# Reading a minibinder interface on ribosomal protein L11 methyltransferase

The target is 50S ribosomal protein L11 methyltransferase from Enterobacteriaceae, possibly a single domain of it: MIDFGCGSGILAIAALKLGAAKAIGVDIDPQAIQASRDNAERNGVSDRLELYLPKDQPDAMKADVVVANILAGPLRELAPLISVLPVEGGLLGLSGILASQAESVCDAYAELFTLDPVRRKRRVVPHYWP

The starting design is an 86-residue minibinder: PVKIIIVEFDDDGDPTSVYINPVAIVELLQELLELFAPRYGPKKVRRIKKLIAKYYSRIKSTDEEEFDFDILEFLEELDEVLDEDQ

Here is the predicted structure of the unmutated complex.
Amino acid sequence: MIDFGCGSGILAIAALKLGAAKAIGVDIDPQAIQASRDNAERNGVSDRLELYLPKDQPDAMKADVVVANILAGPLRELAPLISVLPVEGGLLGLSGILASQAESVCDAYAELFTLDPVRRKRRVVPHYWP
Amino acid sequence: PVKIIIVEFDDDGDPTSVYINPVAIVELLQELLELFAPRYGPKKVRRIKKLIAKYYSRIKSTDEEEFDFDILEFLEELDEVLDEDQ
């Protein structure tokens, strides 16, 4: 799993408890990285969680589950980087946006899935309510 | 194909750029459970769903200051459910 904008690490830690073999958390805020590290230690999952500032993250990251919980501006700007993170048949969860912004964010990602094997457009299923 | 899920907020005009939105976290937790649900028996899946629903109900009725406490409690309760046999 990749938790992009991980904050306190709750999603990454929950995924590890639910059965993910490994998780990667990325956040621009060093305090968020420290909080995620502390929470992972308290929950006994530190050995399965890797934490990075964006400048330090691995090249060519891939996961079955990718979550990006960041602002709509960065979601659109980083779409080329985020859209290549999920594997085929995987999940990409985008959050941190207003209802008025949802279409523009969806459009940015829909375009990127139409290019080549990583860029082929896939059927997008918007999910606004539980 | 990649399944894309978008979690959006009402346009009440002042999104918090610095704070984690608790509703977004719960929506994403529900999707995570659906992915891992085949690993569990139906009884354990129901217990985890009930736990997530409990946390969701608390968030909708809770001020932002209580957020960190509920997260730590959630993760501890998740361990208890997962440690149970069936």

The binder's first strand pairs with the target strand running from Leu91 to Ser95. Its first and third helices cover the target helix spanning Ile10 to Leu18.

Every structure here, like every gain or loss in binding, is a computational estimate rather than a measurement. Each design is made from and compared with the template, the best design so far.

## The helical face and neighboring loops

Problem: Does K3H/L32H/L35I/F36Y improve predicted binding, or is it a liability?

Solution: It's a large predicted liability. In the template, binder Leu32 rests on target Met1, Leu11 and Ala15, and binder Phe36 on target Leu18 to Ala20. Polar groups may suit this greasy surface poorly, but the mutant cannot be placed reliably enough to tell.

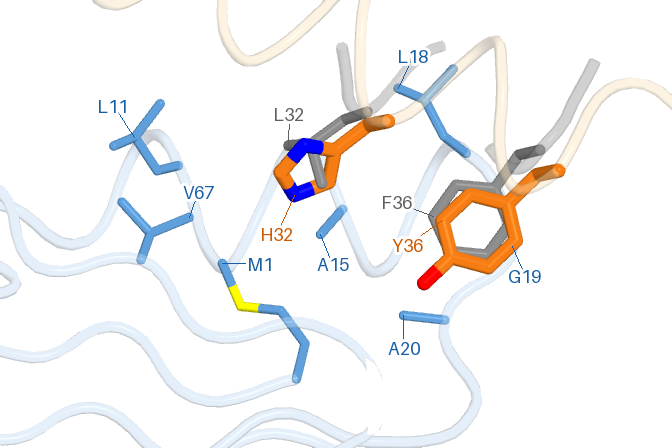
L32H/F36Y near target Met1, Leu11 and Leu18, with old side chains gray, new ones orange and target residues blue. In every panel, a dashed line is a polar contact in that particular model; the text follows the consensus of the predictions, so the two can differ.

Problem: Would the binder be expected to bind better or worse after E8D/L33F/D79W?

Solution: Much worse, as modelled. Binder Asp8 adds contact with target Ile97, and binder Phe33 with target Leu18. However, binder Trp79 cannot keep aspartate's salt bridge to target Lys17, which may outweigh the added packing.

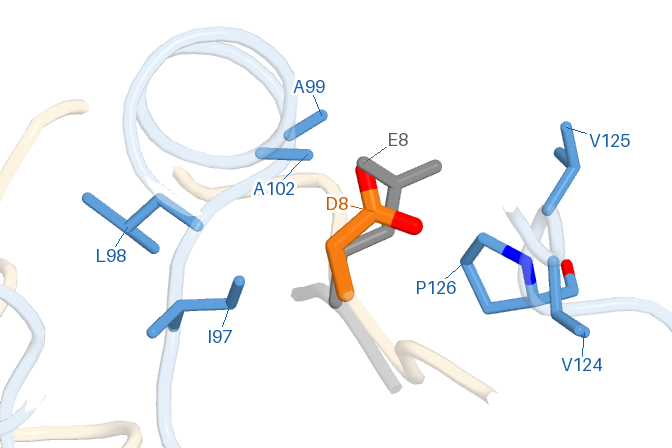
E8D near target Ile97, Ala99 and Ala102.

Problem: Give a verdict on D11N/E31W/I71A/L78Y: tighter, looser, or the same predicted binding?

Solution: Predicted looser. Binder Trp31 gains packing around target Val65 and Leu91, but binder Asn11 loses the hydrogen bonds to target Ser100, and binder Ala71 scarcely reaches target Ile10. The new bulk apparently fails to compensate.

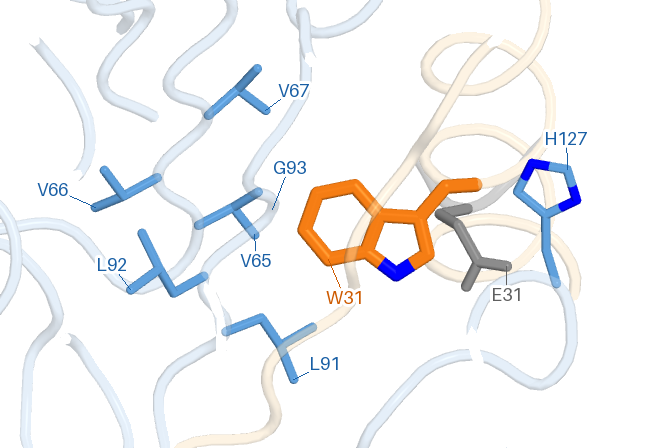
E31W near target Val65, Val67 and Leu91.

Problem: Is V2P/S17G/L33M/F36M expected to improve binding, or is it a liability?

Solution: It's a large computed liability. Binder Met36 loses phenylalanine's contact with target Leu18. Binder Pro2 keeps its packing, but neighboring Pro1 loses its backbone hydrogen bond to target Gly89, perhaps because consecutive prolines constrain the chain.

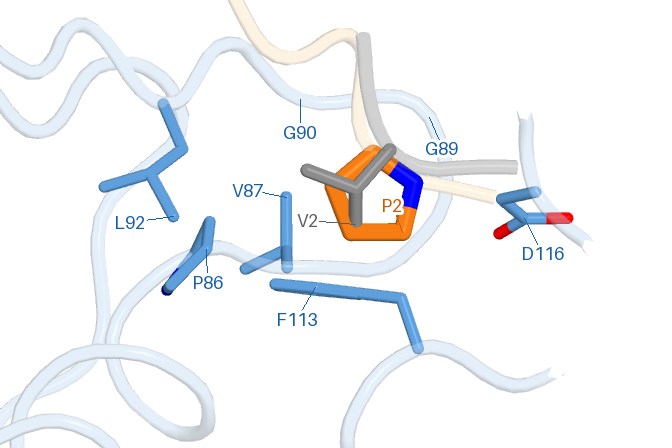
V2P near target Pro86, Gly89 and Phe113.

Problem: Would modelled binding be better or worse after S17E/I25Y/F36L/R39Y?

Solution: Far worse, by prediction. In the template, binder Ile25 touches target Ile10, while binder Phe36 and Arg39 meet the target's Gly19 loop. Both patches may be disturbed, though no dependable complex emerges.

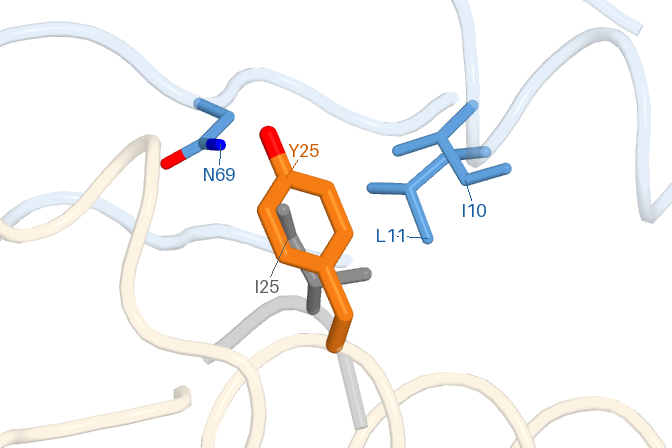
I25Y near target Ile10, Leu11 and Asn69.

## The paired strand and the patch around target Ile10

Problem: Give a verdict on I6V/I25N/L72Q: is computed binding tighter, looser, or the same?

Solution: Predicted tighter, so this becomes the template. Binder Asn25 packs against target Ile10 and Leu11 and adds a hydrogen bond to target Asn69, while binder Gln72 bonds to target Asn43. Binder Val6 trades hydrophobic packing for backbone bonds to target Arg119 and Lys121. Pairing amides with amides plausibly helps, although no mutation is tested alone.

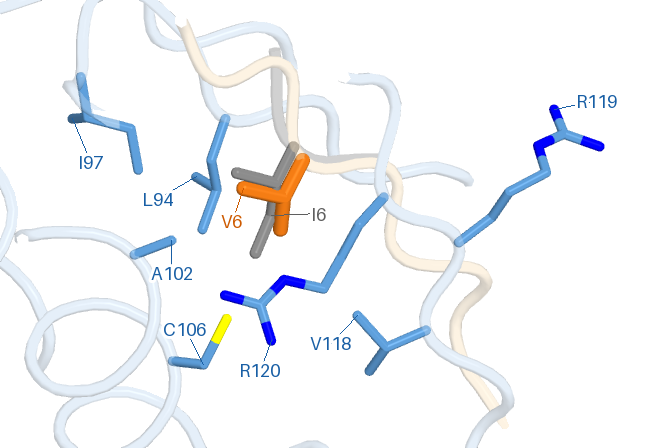
I6V near target Leu94, Cys106 and Arg119.

Problem: Does Y55E/K60Y/D63R improve modelled binding, or is it a liability?

Solution: It's a severe predicted liability. Binder Tyr60 gains contact with target Pro126, and binder position 63 stays unengaged. Binder Glu55 gives up tyrosine's packing against target Ile10, suggesting that this hydrophobic cover matters.

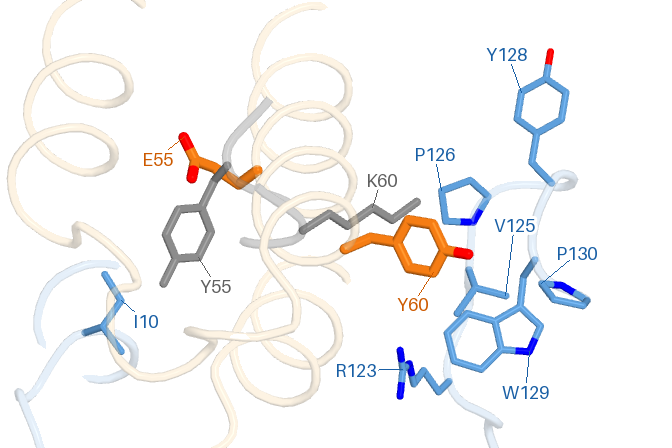
Y55E/K60Y near target Ile10, Pro126 and Trp129.

Problem: Would the binder be predicted to bind better or worse after K3R/I4V/F9V/N21L?

Solution: Better, as computed, and all four mutations join the template. Where asparagine only grazes target Asn69, binder Leu21 bonds to it through the backbone and packs along target Asn69 to Leu71. Binder Arg3 preserves strand pairing, Val4 sits against target Leu92 and Phe113, and binder Val9 sheds some contacts. The leucine is a plausible but unproven contributor.

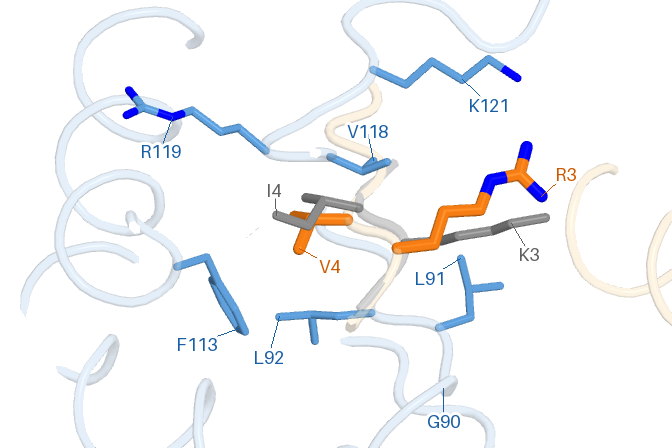
K3R/I4V near target Leu91, Leu92 and Phe113.

Problem: Give a verdict on N25Y/Y40Q/Q72T/L78I: tighter, looser, or unchanged in prediction?

Solution: Predicted much looser. Binder Tyr25 loses the hydrogen bond to target Asn69, and binder Thr72 those to target Asn39 and Asn43. Packing against target Leu18 and Ala14 also thins, so polar and nonpolar losses may both count.

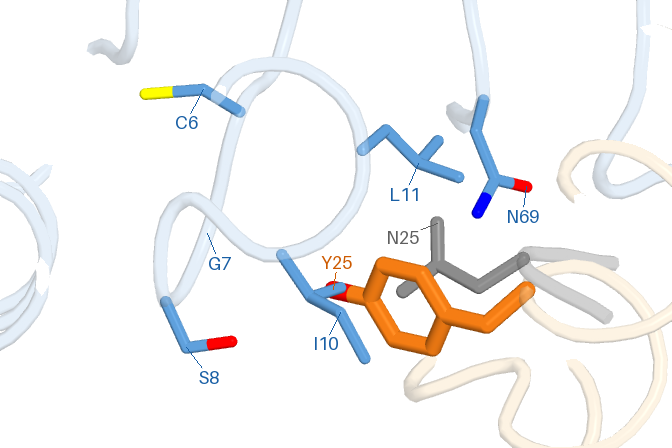
N25Y near target Ile10, Leu11 and Asn69.

Problem: Does V4I/R39E/Y55F/Q72I improve computed binding, or is it a liability?

Solution: It's a major predicted liability. Binder Ile72 cannot reproduce glutamine's side-chain hydrogen bonds, and Glu39 cannot donate arginine's bond to the target Gly19 backbone. Without a trustworthy bound structure, these explanations remain tentative.

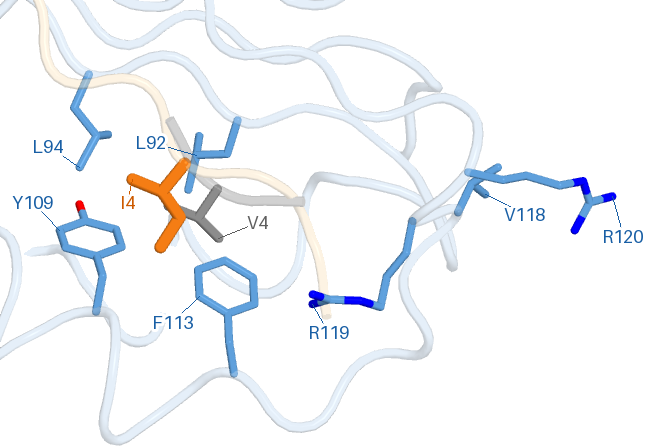
V4I near target Leu92, Leu94 and Phe113.

Problem: Would predicted binding be better or worse after V7P/N25R/I71M?

Solution: Worse, as modelled. Proline lacks a backbone NH, and binder Pro7 loses the bonds to target Leu94 and Ser95, probably weakening strand pairing. Binder Arg25 bonds to target Gly5 instead of Asn69, while binder Met71 broadens its packing.

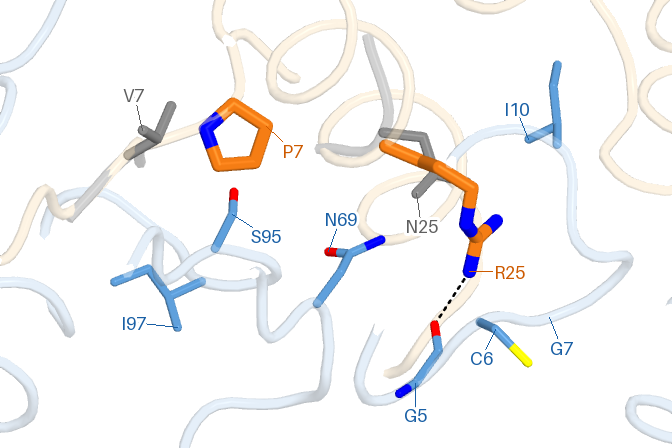
V7P/N25R near target Gly5, Asn69 and Ser95.

## Along the strand and its flanking helices

Problem: Give a verdict on P1S/V7A/I20T/E31V: tighter, looser, or the same expected binding?

Solution: Predicted tighter, and these mutations carry forward. Binder Ser1 adds a backbone hydrogen bond with target Glu88, and binder Ala7 retains its strand bonds. Binder Thr20 loses packing, while Val31 only brushes target Leu91. Removing a charge beside that leucine might help, but the contacts do not clearly explain the gain.

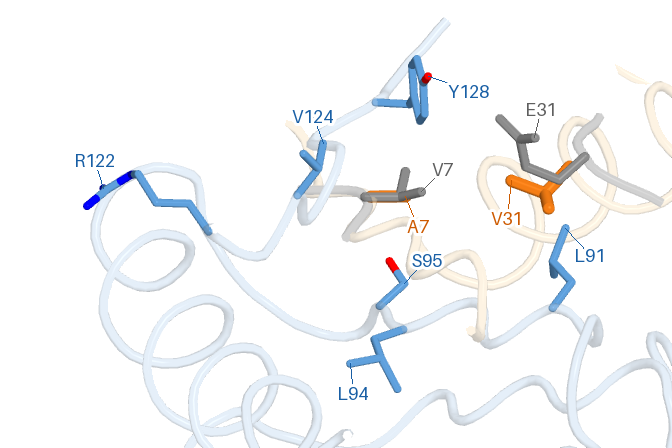
V7A/E31V near target Leu91, Leu94 and Ser95.

Problem: Is A24S/L33Y/I71G a predicted improvement in binding, or a liability?

Solution: It's a large modelled liability. Binder Ser24 gains hydrogen bonds to target Ser95 and Gly96, but target Ile10 loses packing from binder positions 25, 71 and 74. Glycine may both uncover that patch and destabilize the binder's third helix.

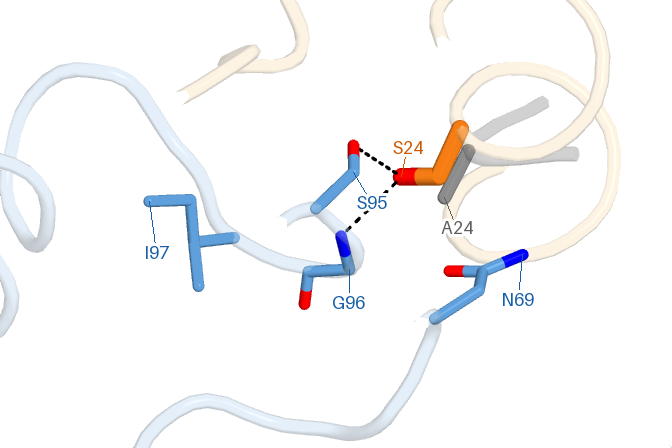
A24S near target Asn69, Ser95 and Gly96.

Problem: Would the binder be expected to bind better or worse after V2L/V6L/D11M/L75W?

Solution: Worse, by prediction. Binder Leu2, Leu6 and Trp75 all reach more of the target, yet binder Phe36 and Phe74 lose target Ala15 and Ile10, respectively. Larger side chains may displace well-seated neighbors.

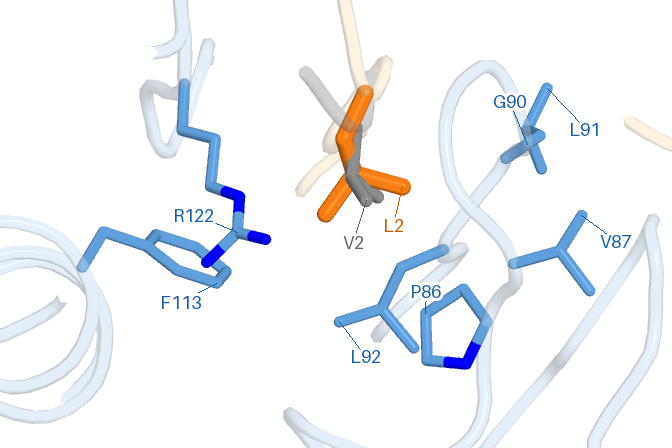
V2L near target Pro86, Leu91 and Phe113.

Problem: Give a verdict on E8A/D68M/I71F: is modelled binding tighter, looser, or the same?

Solution: Predicted looser. Binder Ala8 gains backbone bonds to target Arg119 and Lys121, and binder Met68 makes no lasting contact. Binder Phe71 still meets target Ile10, but binder Asn25 loses its packing there and on target Leu11, possibly through crowding.

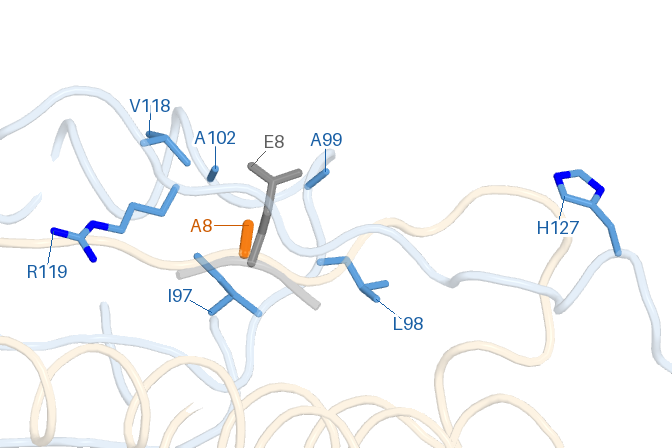
E8A near target Ile97, Ala99 and Arg119.

Problem: Does S1A/I5A/D11L/Y55E improve predicted binding, or is it a liability?

Solution: It's a computed liability. Binder Ala1 and Ala5 keep their backbone bonds, but Ala5 no longer reaches target Leu91, and binder Glu55 again abandons target Ile10. Lost hydrophobic contact is a likely cost.

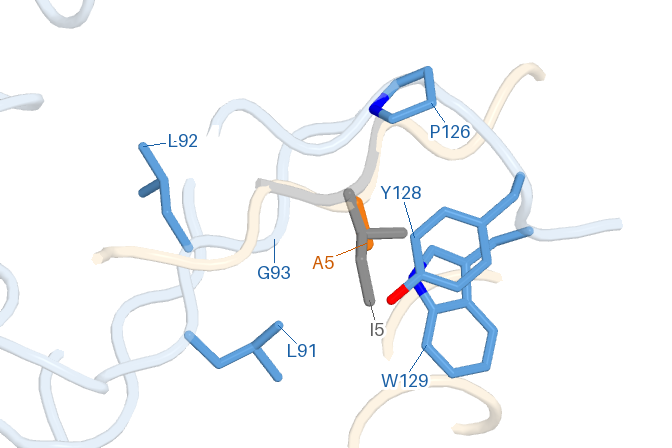
I5A near target Leu91, Leu92 and Gly93.

## The whole interface

The best design carries I6V/I25N/L72Q, K3R/I4V/F9V/N21L and P1S/V7A/I20T/E31V, and is predicted to bind far better than the start.

Its sequence is: SVRVIVAEVDDDGDPTSVYTLPVANVELLQVLLELFAPRYGPKKVRRIKKLIAKYYSRIKSTDEEEFDFDIQEFLEELDEVLDEDQ

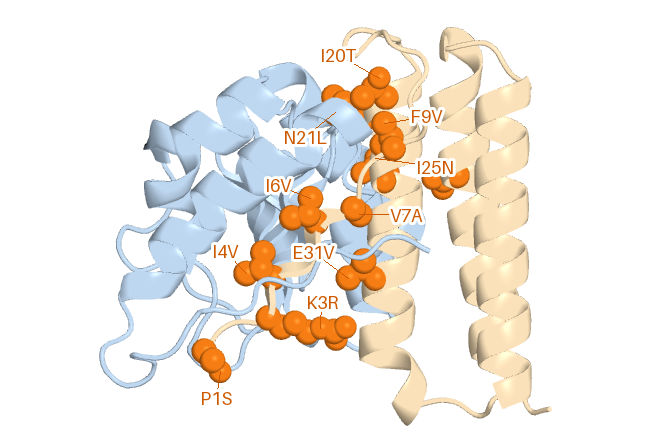
The final complex, with the target pale blue, the binder pale orange and side chains that differ from the start as orange spheres.

Because mutations come in groups, preferences at single positions are inferences. The predictions favor an unbroken backbone pairing through binder positions 3, 5 and 7, with compact valines at 2, 4 and 6 and isoleucine at 5 against target Leu91. Alanine suffices at 7.

On the binder helices, they favor leucine at 21, 28 and 32, phenylalanine at 36, and Tyr55, Ile71 and Phe74 gathered around target Ile10. Polar groups fit where they have partners: binder Asn25 with target Asn69, binder Arg39 with target Gly19, binder Gln72 beside target Arg42, and binder Asp79 with target Lys17.

They disfavor proline within the binder strand, uncovering target Ile10, giving up the salt bridge, and adding bulk at the expense of existing packing.